Researcher: The target is a DUF6883 domain-containing protein from Verrucomicrobia subdivision 6.

Target sequence: MSSHDWQIEKSKITDYLLNERHPQGKAKALWFQSHGFHRKKWRVLLNSIRALLENRESEVMTNSPFGCRIVIRGTIPTPQGNPVRIITVWQRDRQTLAPRLITAYPDRR

Starting antibody Fv: VH: DVQLQESGPGLVKPSQSLSLTCSVTGYSISSQALWNWIRQFPGNKLEWMGYIDNRETTAYNPSLKNRVSITRDTSKNQFFLKLNSVTAEDTARYYCTRKKGRTEYWGQGTLVTVSA VL: DIVMTQSQKFMSTSVGDRVSITCKASQNINKYLAWYQQKPGQSPKLLIYSADSRATGVPDRFTGSGSGTDFTLTINNMKSEDLADYFCQQRKTLPQTFGAGTKLELK

Modelled complex:
């Protein structure tokens, strides 16, 4: 299954990653917005995350009774022009399903 | 009310180093933003020289062949450009900028002439 | 380095016109494209980023379009204060690079 089949829900972007009023996502949203992403142009962030899948710097898979968790690290371009490192977390609930995006945030290791 | 102001010598001799200061008011350079140096040559061509961020991560234009460094002094709320081994081809108007989200602030620019 | 080409160095226009300025990237930059306006004696001012997003305070008569390699800045209902130089800039890949500019002039 190719990486362009991986699921990135619009609501994950608009209601969480770019929603500065989300109780758990506020800090992530403010960080992405400070780099020029914004909710009304949510496809820009979606496309940056999808492009990350084509240029992965690392990929770590963890199996559990609930499926497979996939952590992908890499660099994305930003609207303001400084590439940034991020972590994306994906969940594959069953081996026959495409992974779906759970979260994304700065890689500050 | 964010303002940026470039300062430094307007005339530099070939082979010497060019040093410029960007003084920032109305915003802390320790806060989240991207701090750039951009120059404009005679004939209006623009060139990105490099940036420093609030964590002191830097990036430079490879065309400058490691002649450039960008540093900051948070106690003075200033960031700096140093360009070594200048030639007449480095004659330009030099701008400092702040980029954050949907906004950018630019200084007025300072003209630097490299001449014997 | 990604070369940004603005094929028209000068464009003649009139107040009230619709003006389109083009910019071509030497390789795919997706939508990581900015437009700047520079009036005589002034610093560049950001108009558009992400190809089609207006920067804070920019009038809605300025619109950007395009993706990939071909981009357009459109000024609807041209005003005299819009006479300036216009530059595109790619922001996908370091080093960031600019087009050579397009100067709008009155007929």
């Amino acid at each position: 299954m190719s990486s362009h089949d991986w699921q990135i829900e619009k609501s994950k972007i608009t209601d969480y990653l770019l929603n500065e009023r989300h109780p758990q996502g506020k800090a992530k949203a403010l960080w992405f917005q400070s780099h020029g992403f914004h909710r009304k142009k949510w496809r820009v962030l979606l496309n940056s995350i999808r492009a990350l899948l084509e240029n992965r710097e690392s990929e770590v898979m963890t199996n559990s009774p609930f499926g497979c968790r996939i952590v992908i690290r890499g660099t994305i371009p930003t609207p303001q022009g400084n590439p940034v490192r991020i972590i994306t977390v994906w969940q594959r609930d069953r081996q026959t399903l495409a992974p779906r995006l759970i979260t994304a945030y700065p890689d500050r290791r | 009310d964010v303002q940026l102001q470039e300062s430094g010598p307007g005339l530099v001799k070939p082979s010497q180093s060019l040093s410029l200061t960007c003084s920032v008011t109305g915003y802390s350079i320790s806060s989240q933003a991207l701090w750039n140096w951009i120059r404009q040559f005679p004939g209006n061509k623009l060139e990105w020289m490099g940036y420093i961020d609030n964590r002191e991560t830097t990036a430079y234009n490879p065309s400058l062949k490691n002649r450039v460094s960008i540093t900051r002094d948070t106690s003075k709320n200033q960031f700096f450009l140093k360009l070594n081994s200048v030639t007449a081809e480095d004659t330009a108007r030099y701008y400092c900028t702040r980029k954050k989200g949907r906004t950018e602030y630019w200084g007025q620019g300072t003209l630097v002439t490299v001449s014997a | 380095d990604i070369v940004m080409t603005q094929s028209q160095k000068f464009m003649s226009t009139s107040v009230g016109d619709r003006v389109s300025i083009t910019c071509k990237a030497s390789q795919n930059i997706n939508k990581y494209l900015a437009w700047y306006q520079q009036k005589p004696g002034q610093s560049p001012k950001l108009l558009i980023y992400s190809a089609d997003s207006r920067a804070t305070g920019v009038p809605d008569r300025f619109t950007g379009s395009g993706s990939g390699t071909d981009f357009t800045l459109t000024i609807n209902n041209m005003k005299s204060e819009d006479l300036a130089d216009y530059f595109c800039q790619q922001r996908k890949t370091l080093p960031q690079t600019f087009g050579a500019g397009t100067k709008l002039e009155l007929k």

Modeller: Every structure and every effect on binding here is a computed prediction, not a measurement.

Researcher: With heavy (H:) and light (L:) chains each numbered sequentially, and target residues unprefixed, judge the variant with L to F at position H:34 and D to E at position L:52. Does binding drop?

Modeller: Yes, predicted binding drops sharply. In the starting design, H:L34 rests against Q80 and N82, and L:D52 forms a salt bridge with K41. The variant cannot be placed reliably on the target. Both mutations keep the chemical character but add size, so a tight fit may be upset at either site.

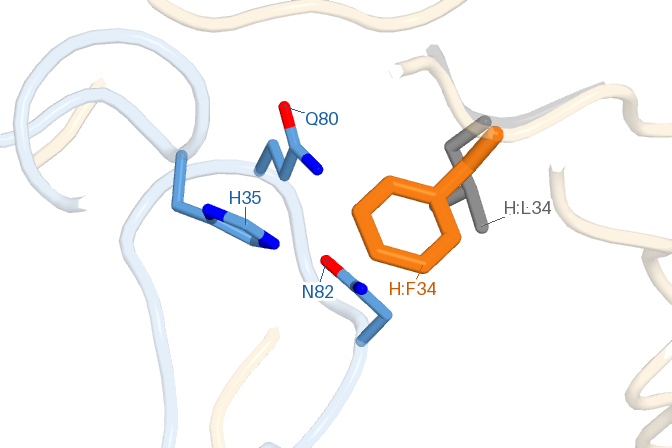
L to F at position H:34, overlaid on the earlier pose near H35, Q80 and N82, with the old side chain gray, the new one orange and target residues blue. The close-ups each come from a single predicted structure, whose polar contacts are dashed; the description keeps to bonds found in a majority of the models.

Researcher: Can Y to D at position H:51, with K to I at position H:100, be regarded as beneficial?

Modeller: No, the pair is predicted to be severely detrimental. H:Y51 lies against N82, while H:K100 only grazes S34 and Q80. Again no trustworthy pose emerges. Trading a broad ring for a short acid could remove useful surface, though the isoleucine may also disturb CDR-H3.

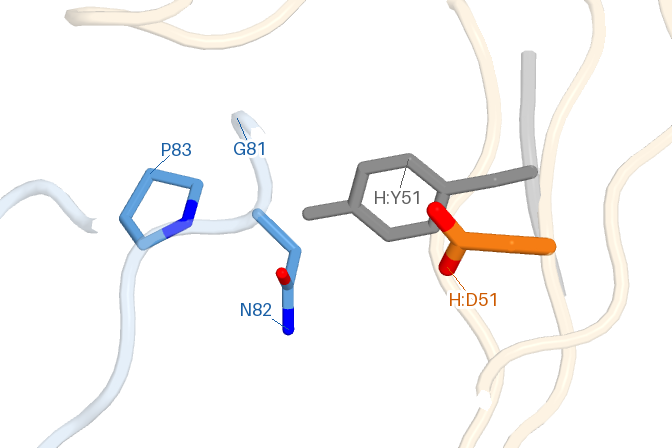
Y to D at position H:51, with target G81, N82 and P83.

Researcher: Does Y to M at position H:51, with S to T at position L:53, make a better binder?

Modeller: No, a worse one in the prediction. H:M51 still touches N82, but L:T53 loses the serine's faint contact with H38 and K41, and the antibody sits differently. Keeping a contact with N82 is apparently not enough to preserve the pose, although either mutation could be responsible.

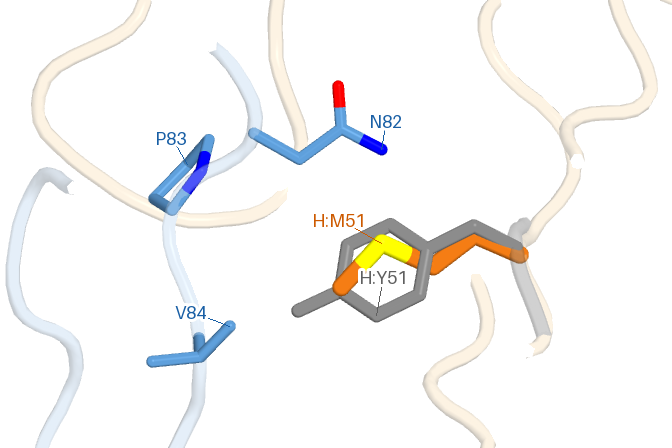
Y to M at position H:51 near N82, P83 and V84, with the old binder overlaid on the new pose.

Researcher: Can I order S to N at position L:53 alone without worrying about losing binding?

Modeller: No, binding is expected to fall. Where serine skims H38 and K41, asparagine presses against K41. Closer contact would seem helpful, so the contacts don't explain the loss. The starting design remains the current lead.

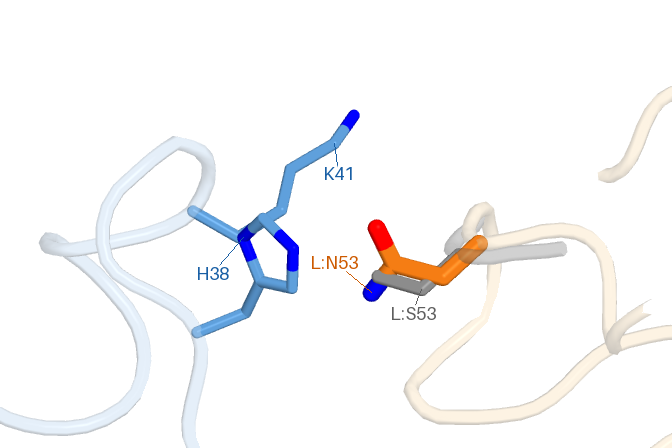
S to N at position L:53, with target H38 and K41.

Researcher: Judge R to Y at position L:91. Does binding drop?

Modeller: Yes, the modelled drop is large. L:R91, in CDR-L3, hydrogen bonds to the P79 backbone and lies along Q80 and G81. Tyrosine loses that bond and touches G81 and P83 instead. The pose shifts, creating heavy-chain contacts with S34, H35 and N82 but pulling L:Y32 off S48 and T78. I infer that arginine's long reach to a backbone carbonyl helps hold this loop in register.

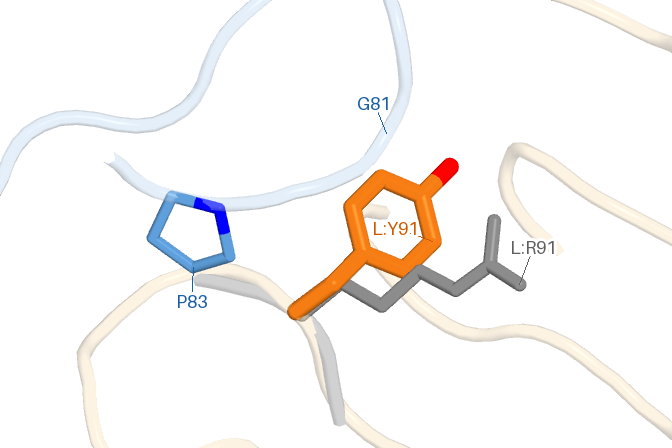
R to Y at position L:91 near G81 and P83, with the old binder overlaid on the new pose.

Researcher: Can Y to R at position L:32, with L to T at position L:94, be regarded as beneficial?

Modeller: No, it is predicted to be strongly detrimental. L:Y32 covers P77, T78 and P79 and hydrogen bonds to S48, while L:L94 leans on P83. The variant finds no convincing binding position. Proline rings offer nonpolar surface, and both mutations put more polar groups beside them, which plausibly costs the fit.

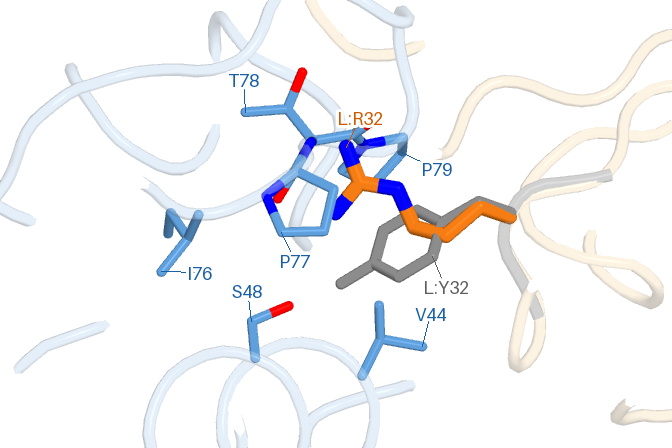
Y to R at position L:32, overlaid on the earlier pose near V44, S48 and I76 through P79.

Researcher: Does K to E at position L:31 make this a better binder?

Modeller: Yes, it is predicted to. The lysine in CDR-L1 has no lasting target contact, whereas glutamate settles against V44 on a target helix. L:K92 loses its hold on P77, yet the variant still comes out ahead. With K41 and R43 in this stretch of the target, a negative charge may be more welcome, though no new salt bridge appears. L:E31 carries forward in the current lead.

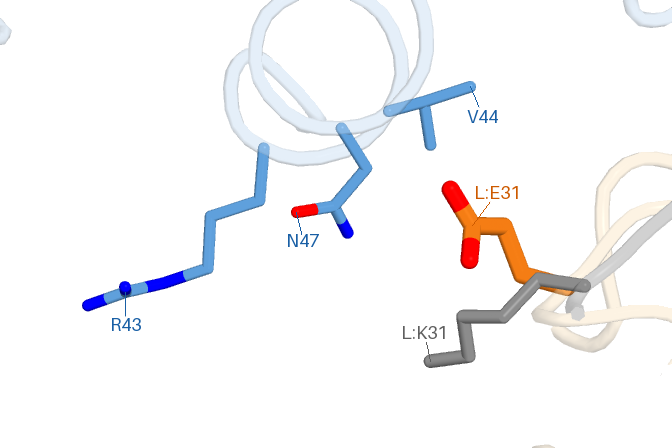
K to E at position L:31, with target R43, V44 and N47.

Researcher: Can I safely order Y to R at position H:51 together with Y to I at position L:32?

Modeller: No, predicted binding drops. H:R51 gains a hydrogen bond to N82, but L:I32 touches only P77, whereas the lead's tyrosine spans V44 and P77 through P79 and bonds to S48. Elsewhere, H:K99 gains a bond to the Q80 backbone and H:Q32 loses one to H35. The shrunken coverage at L:32 is a plausible cause, but it isn't isolated.

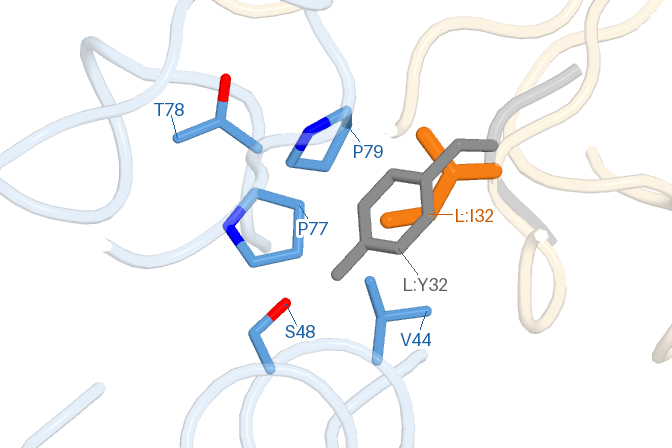
Y to I at position L:32, with target V44, S48, P77, T78 and P79.

Researcher: Judge G to A at position H:101 with Y to W at position L:32. Does binding drop?

Modeller: Yes, it drops in the model. H:A101 keeps the glycine's backbone-to-backbone hydrogen bond with S34 but loses the bond to Q80, and H:L34 also leaves Q80. Tryptophan retains much of the tyrosine's footprint, without the T78 contact or the S48 hydrogen bond. A bond gained between L:Y49 and H38 apparently doesn't compensate.

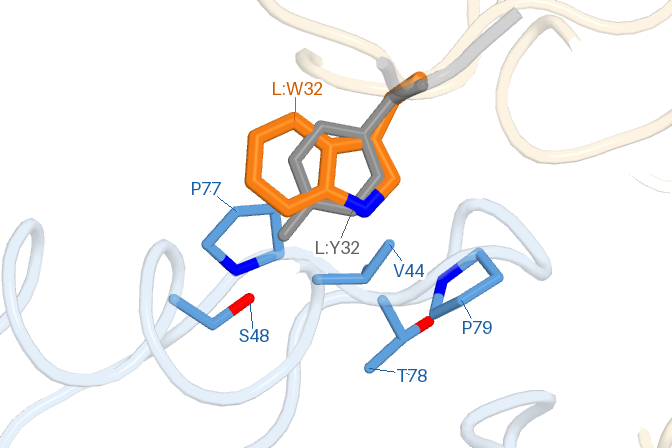
Y to W at position L:32, with target V44, S48, P77, T78 and P79.

Researcher: Can S to A at position L:53, with R to S at position L:91, be regarded as beneficial?

Modeller: No, the prediction is that it is detrimental. Alanine brushes K41 just as serine does. L:S91, however, loses the bond to the P79 backbone and only skirts the loop, while neighbours pick up contacts with P77 and Q80. As with tyrosine at L:91, that missing bond is my main suspect.

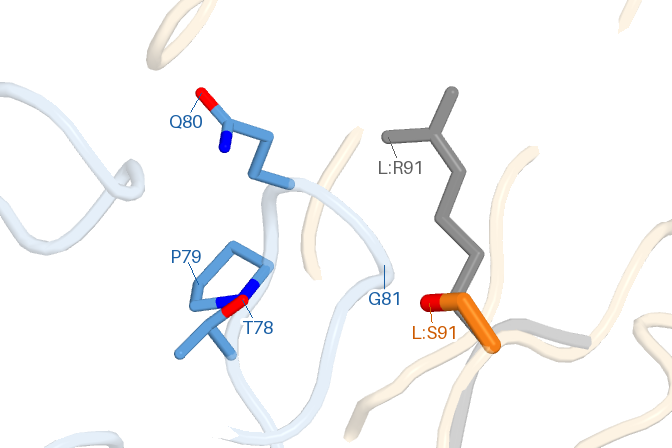
R to S at position L:91, with target T78, P79, Q80 and G81.

Researcher: Does Y to T at position L:32, on its own, make a better binder?

Modeller: No, a worse one by prediction. Threonine keeps none of the tyrosine's contacts with V44, S48 or P77 through P79. It has a hydroxyl too, but seems too short to reach them. This single mutation shows that the position matters.

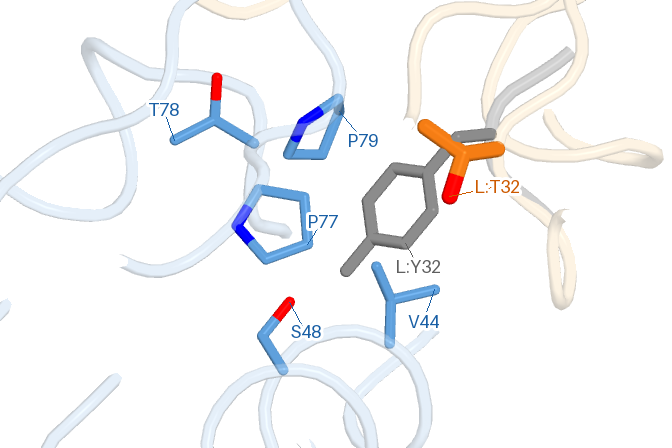
Y to T at position L:32, with target V44, S48, P77, T78 and P79.

Researcher: Can I order K to R at position H:99 and Q to L at position L:96 without losing binding?

Modeller: Yes, predicted binding holds about steady. H:R99 turns a marginal touch on Q80 into close contact and a hydrogen bond to its backbone, and H:Q32 gains a bond to S34. L:L96 stays against G81 but cannot make glutamine's bond to that backbone. Gains and loss may cancel, and the current lead is unchanged.

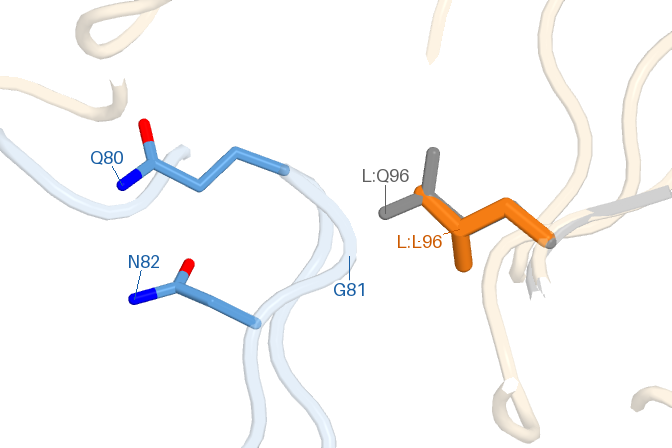
Q to L at position L:96, with target Q80, G81 and N82.

Researcher: Judge Y to M at position L:32 with Y to N at position L:49. Does binding drop?

Modeller: No, it is predicted to climb. Methionine gives up V44 and the S48 bond but still covers P77, T78 and P79, as a long, flexible, nonpolar side chain can. In the framework, L:N49 replaces simple contact with P79 by a hydrogen bond to its backbone. L:R91 eases away from Q80 and G81. I can't divide the credit, and both mutations join the current lead.

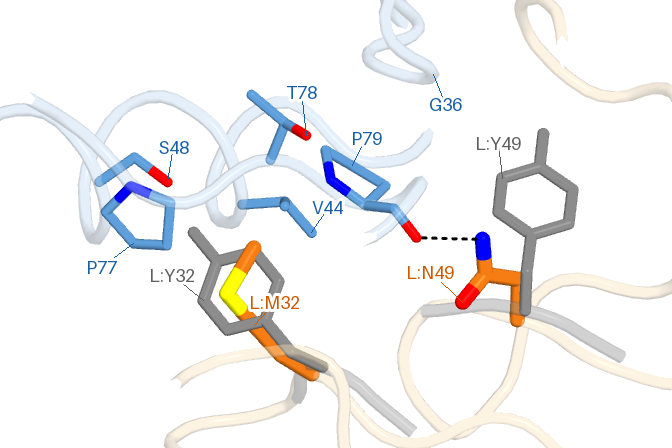
Y to M at position L:32 and Y to N at position L:49, with target G36, V44, S48, P77, T78 and P79.

Researcher: Can R to F at position H:102, with K to Y at position L:92, be regarded as beneficial?

Modeller: Yes, it is computed to be beneficial. The arginine in CDR-H3 meets only H38, whereas phenylalanine spreads across G36, F37 and H38. L:Y92 sits against P77, which lysine scarcely reaches, and L:R91 regains G81. Flat rings probably suit these aromatic and proline surfaces better than charged chains do. Both mutations carry forward.

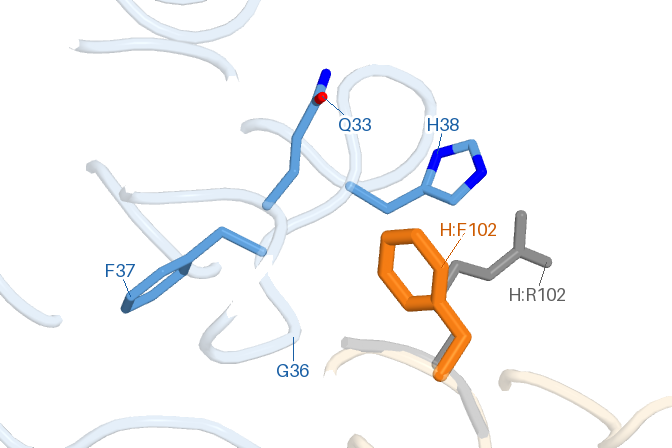
R to F at position H:102, with target Q33, G36, F37 and H38.

Researcher: Does the reversal, Y to K at position L:92, make a better binder?

Modeller: No, the model makes it a worse one. Contact with P77 fades to a light touch again. This isolates a contribution from L:Y92, probably its ring lying against the proline, but leaves the separate value of H:F102 unsettled. The tyrosine stays.

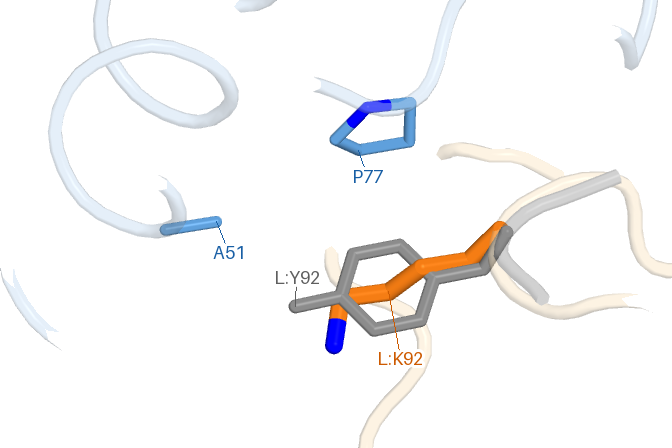
Y to K at position L:92, with target A51 and P77.

Researcher: Can I order G to D at position H:101 without worrying about binding?

Modeller: Yes, binding is expected to hold roughly steady. Aspartate preserves the backbone hydrogen bonds to S34 and Q80, and added contacts from H:Q32 and H:K99 bring no clear benefit. The position seems to work through its backbone, so glycine isn't essential, and the earlier loss with alanine can't simply be blamed on having a side chain. The current lead stands.

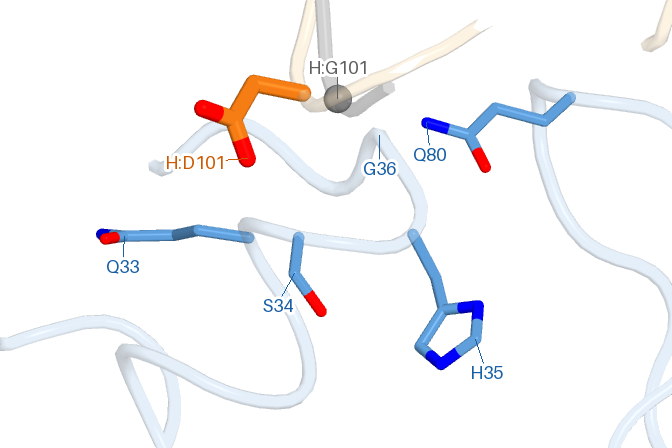
G to D at position H:101, with target Q33 through G36 and Q80.

Researcher: Which design is best overall?

Modeller: The one carrying H:F102, L:E31, L:M32, L:N49 and L:Y92. It has a confidently modelled interface and is predicted to bind far better than the start.

Final sequences: VH: DVQLQESGPGLVKPSQSLSLTCSVTGYSISSQALWNWIRQFPGNKLEWMGYIDNRETTAYNPSLKNRVSITRDTSKNQFFLKLNSVTAEDTARYYCTRKKGFTEYWGQGTLVTVSA VL: DIVMTQSQKFMSTSVGDRVSITCKASQNINEMLAWYQQKPGQSPKLLINSADSRATGVPDRFTGSGSGTDFTLTINNMKSEDLADYFCQQRYTLPQTFGAGTKLELK

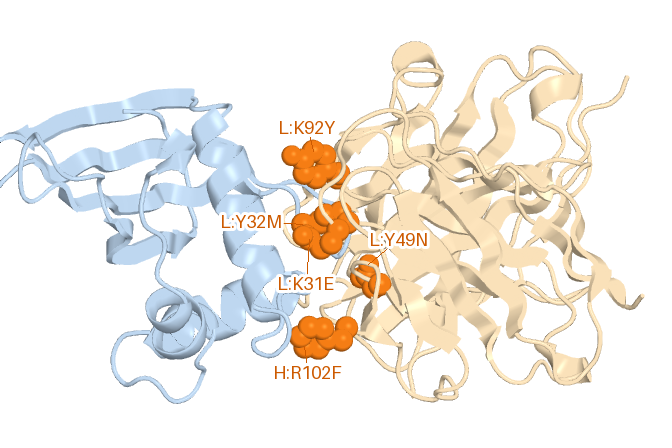
The final complex, with the target pale blue, the binder pale orange and side chains that differ from the start as orange spheres.

Researcher: What does this target want from a binder?

Modeller: The predictions favor a grip on its loop from P77 to P83, with hydrogen bonds to the backbone and nonpolar surface against the prolines. L:R91 and L:N49 bond to P79, and L:Q96 to G81. L:Y92 puts a ring on P77, L:M32 covers P77 through P79, and L:L94 meets P83. H:L34 and H:Y51 support N82, though they are only ever changed alongside other mutations.

Around that loop, the favored design has backbone bonds from H:101 to S34 and Q80, an aromatic H:102 across G36 through H38, and acids at L:31, beside V44 and N47, and L:52, paired with K41. The predictions argue against replacing L:R91, a short side chain at L:32, lysine at L:92 and asparagine at L:53. An added contact is no guarantee of improvement, especially when it comes with the loss of a hold on the proline-rich loop.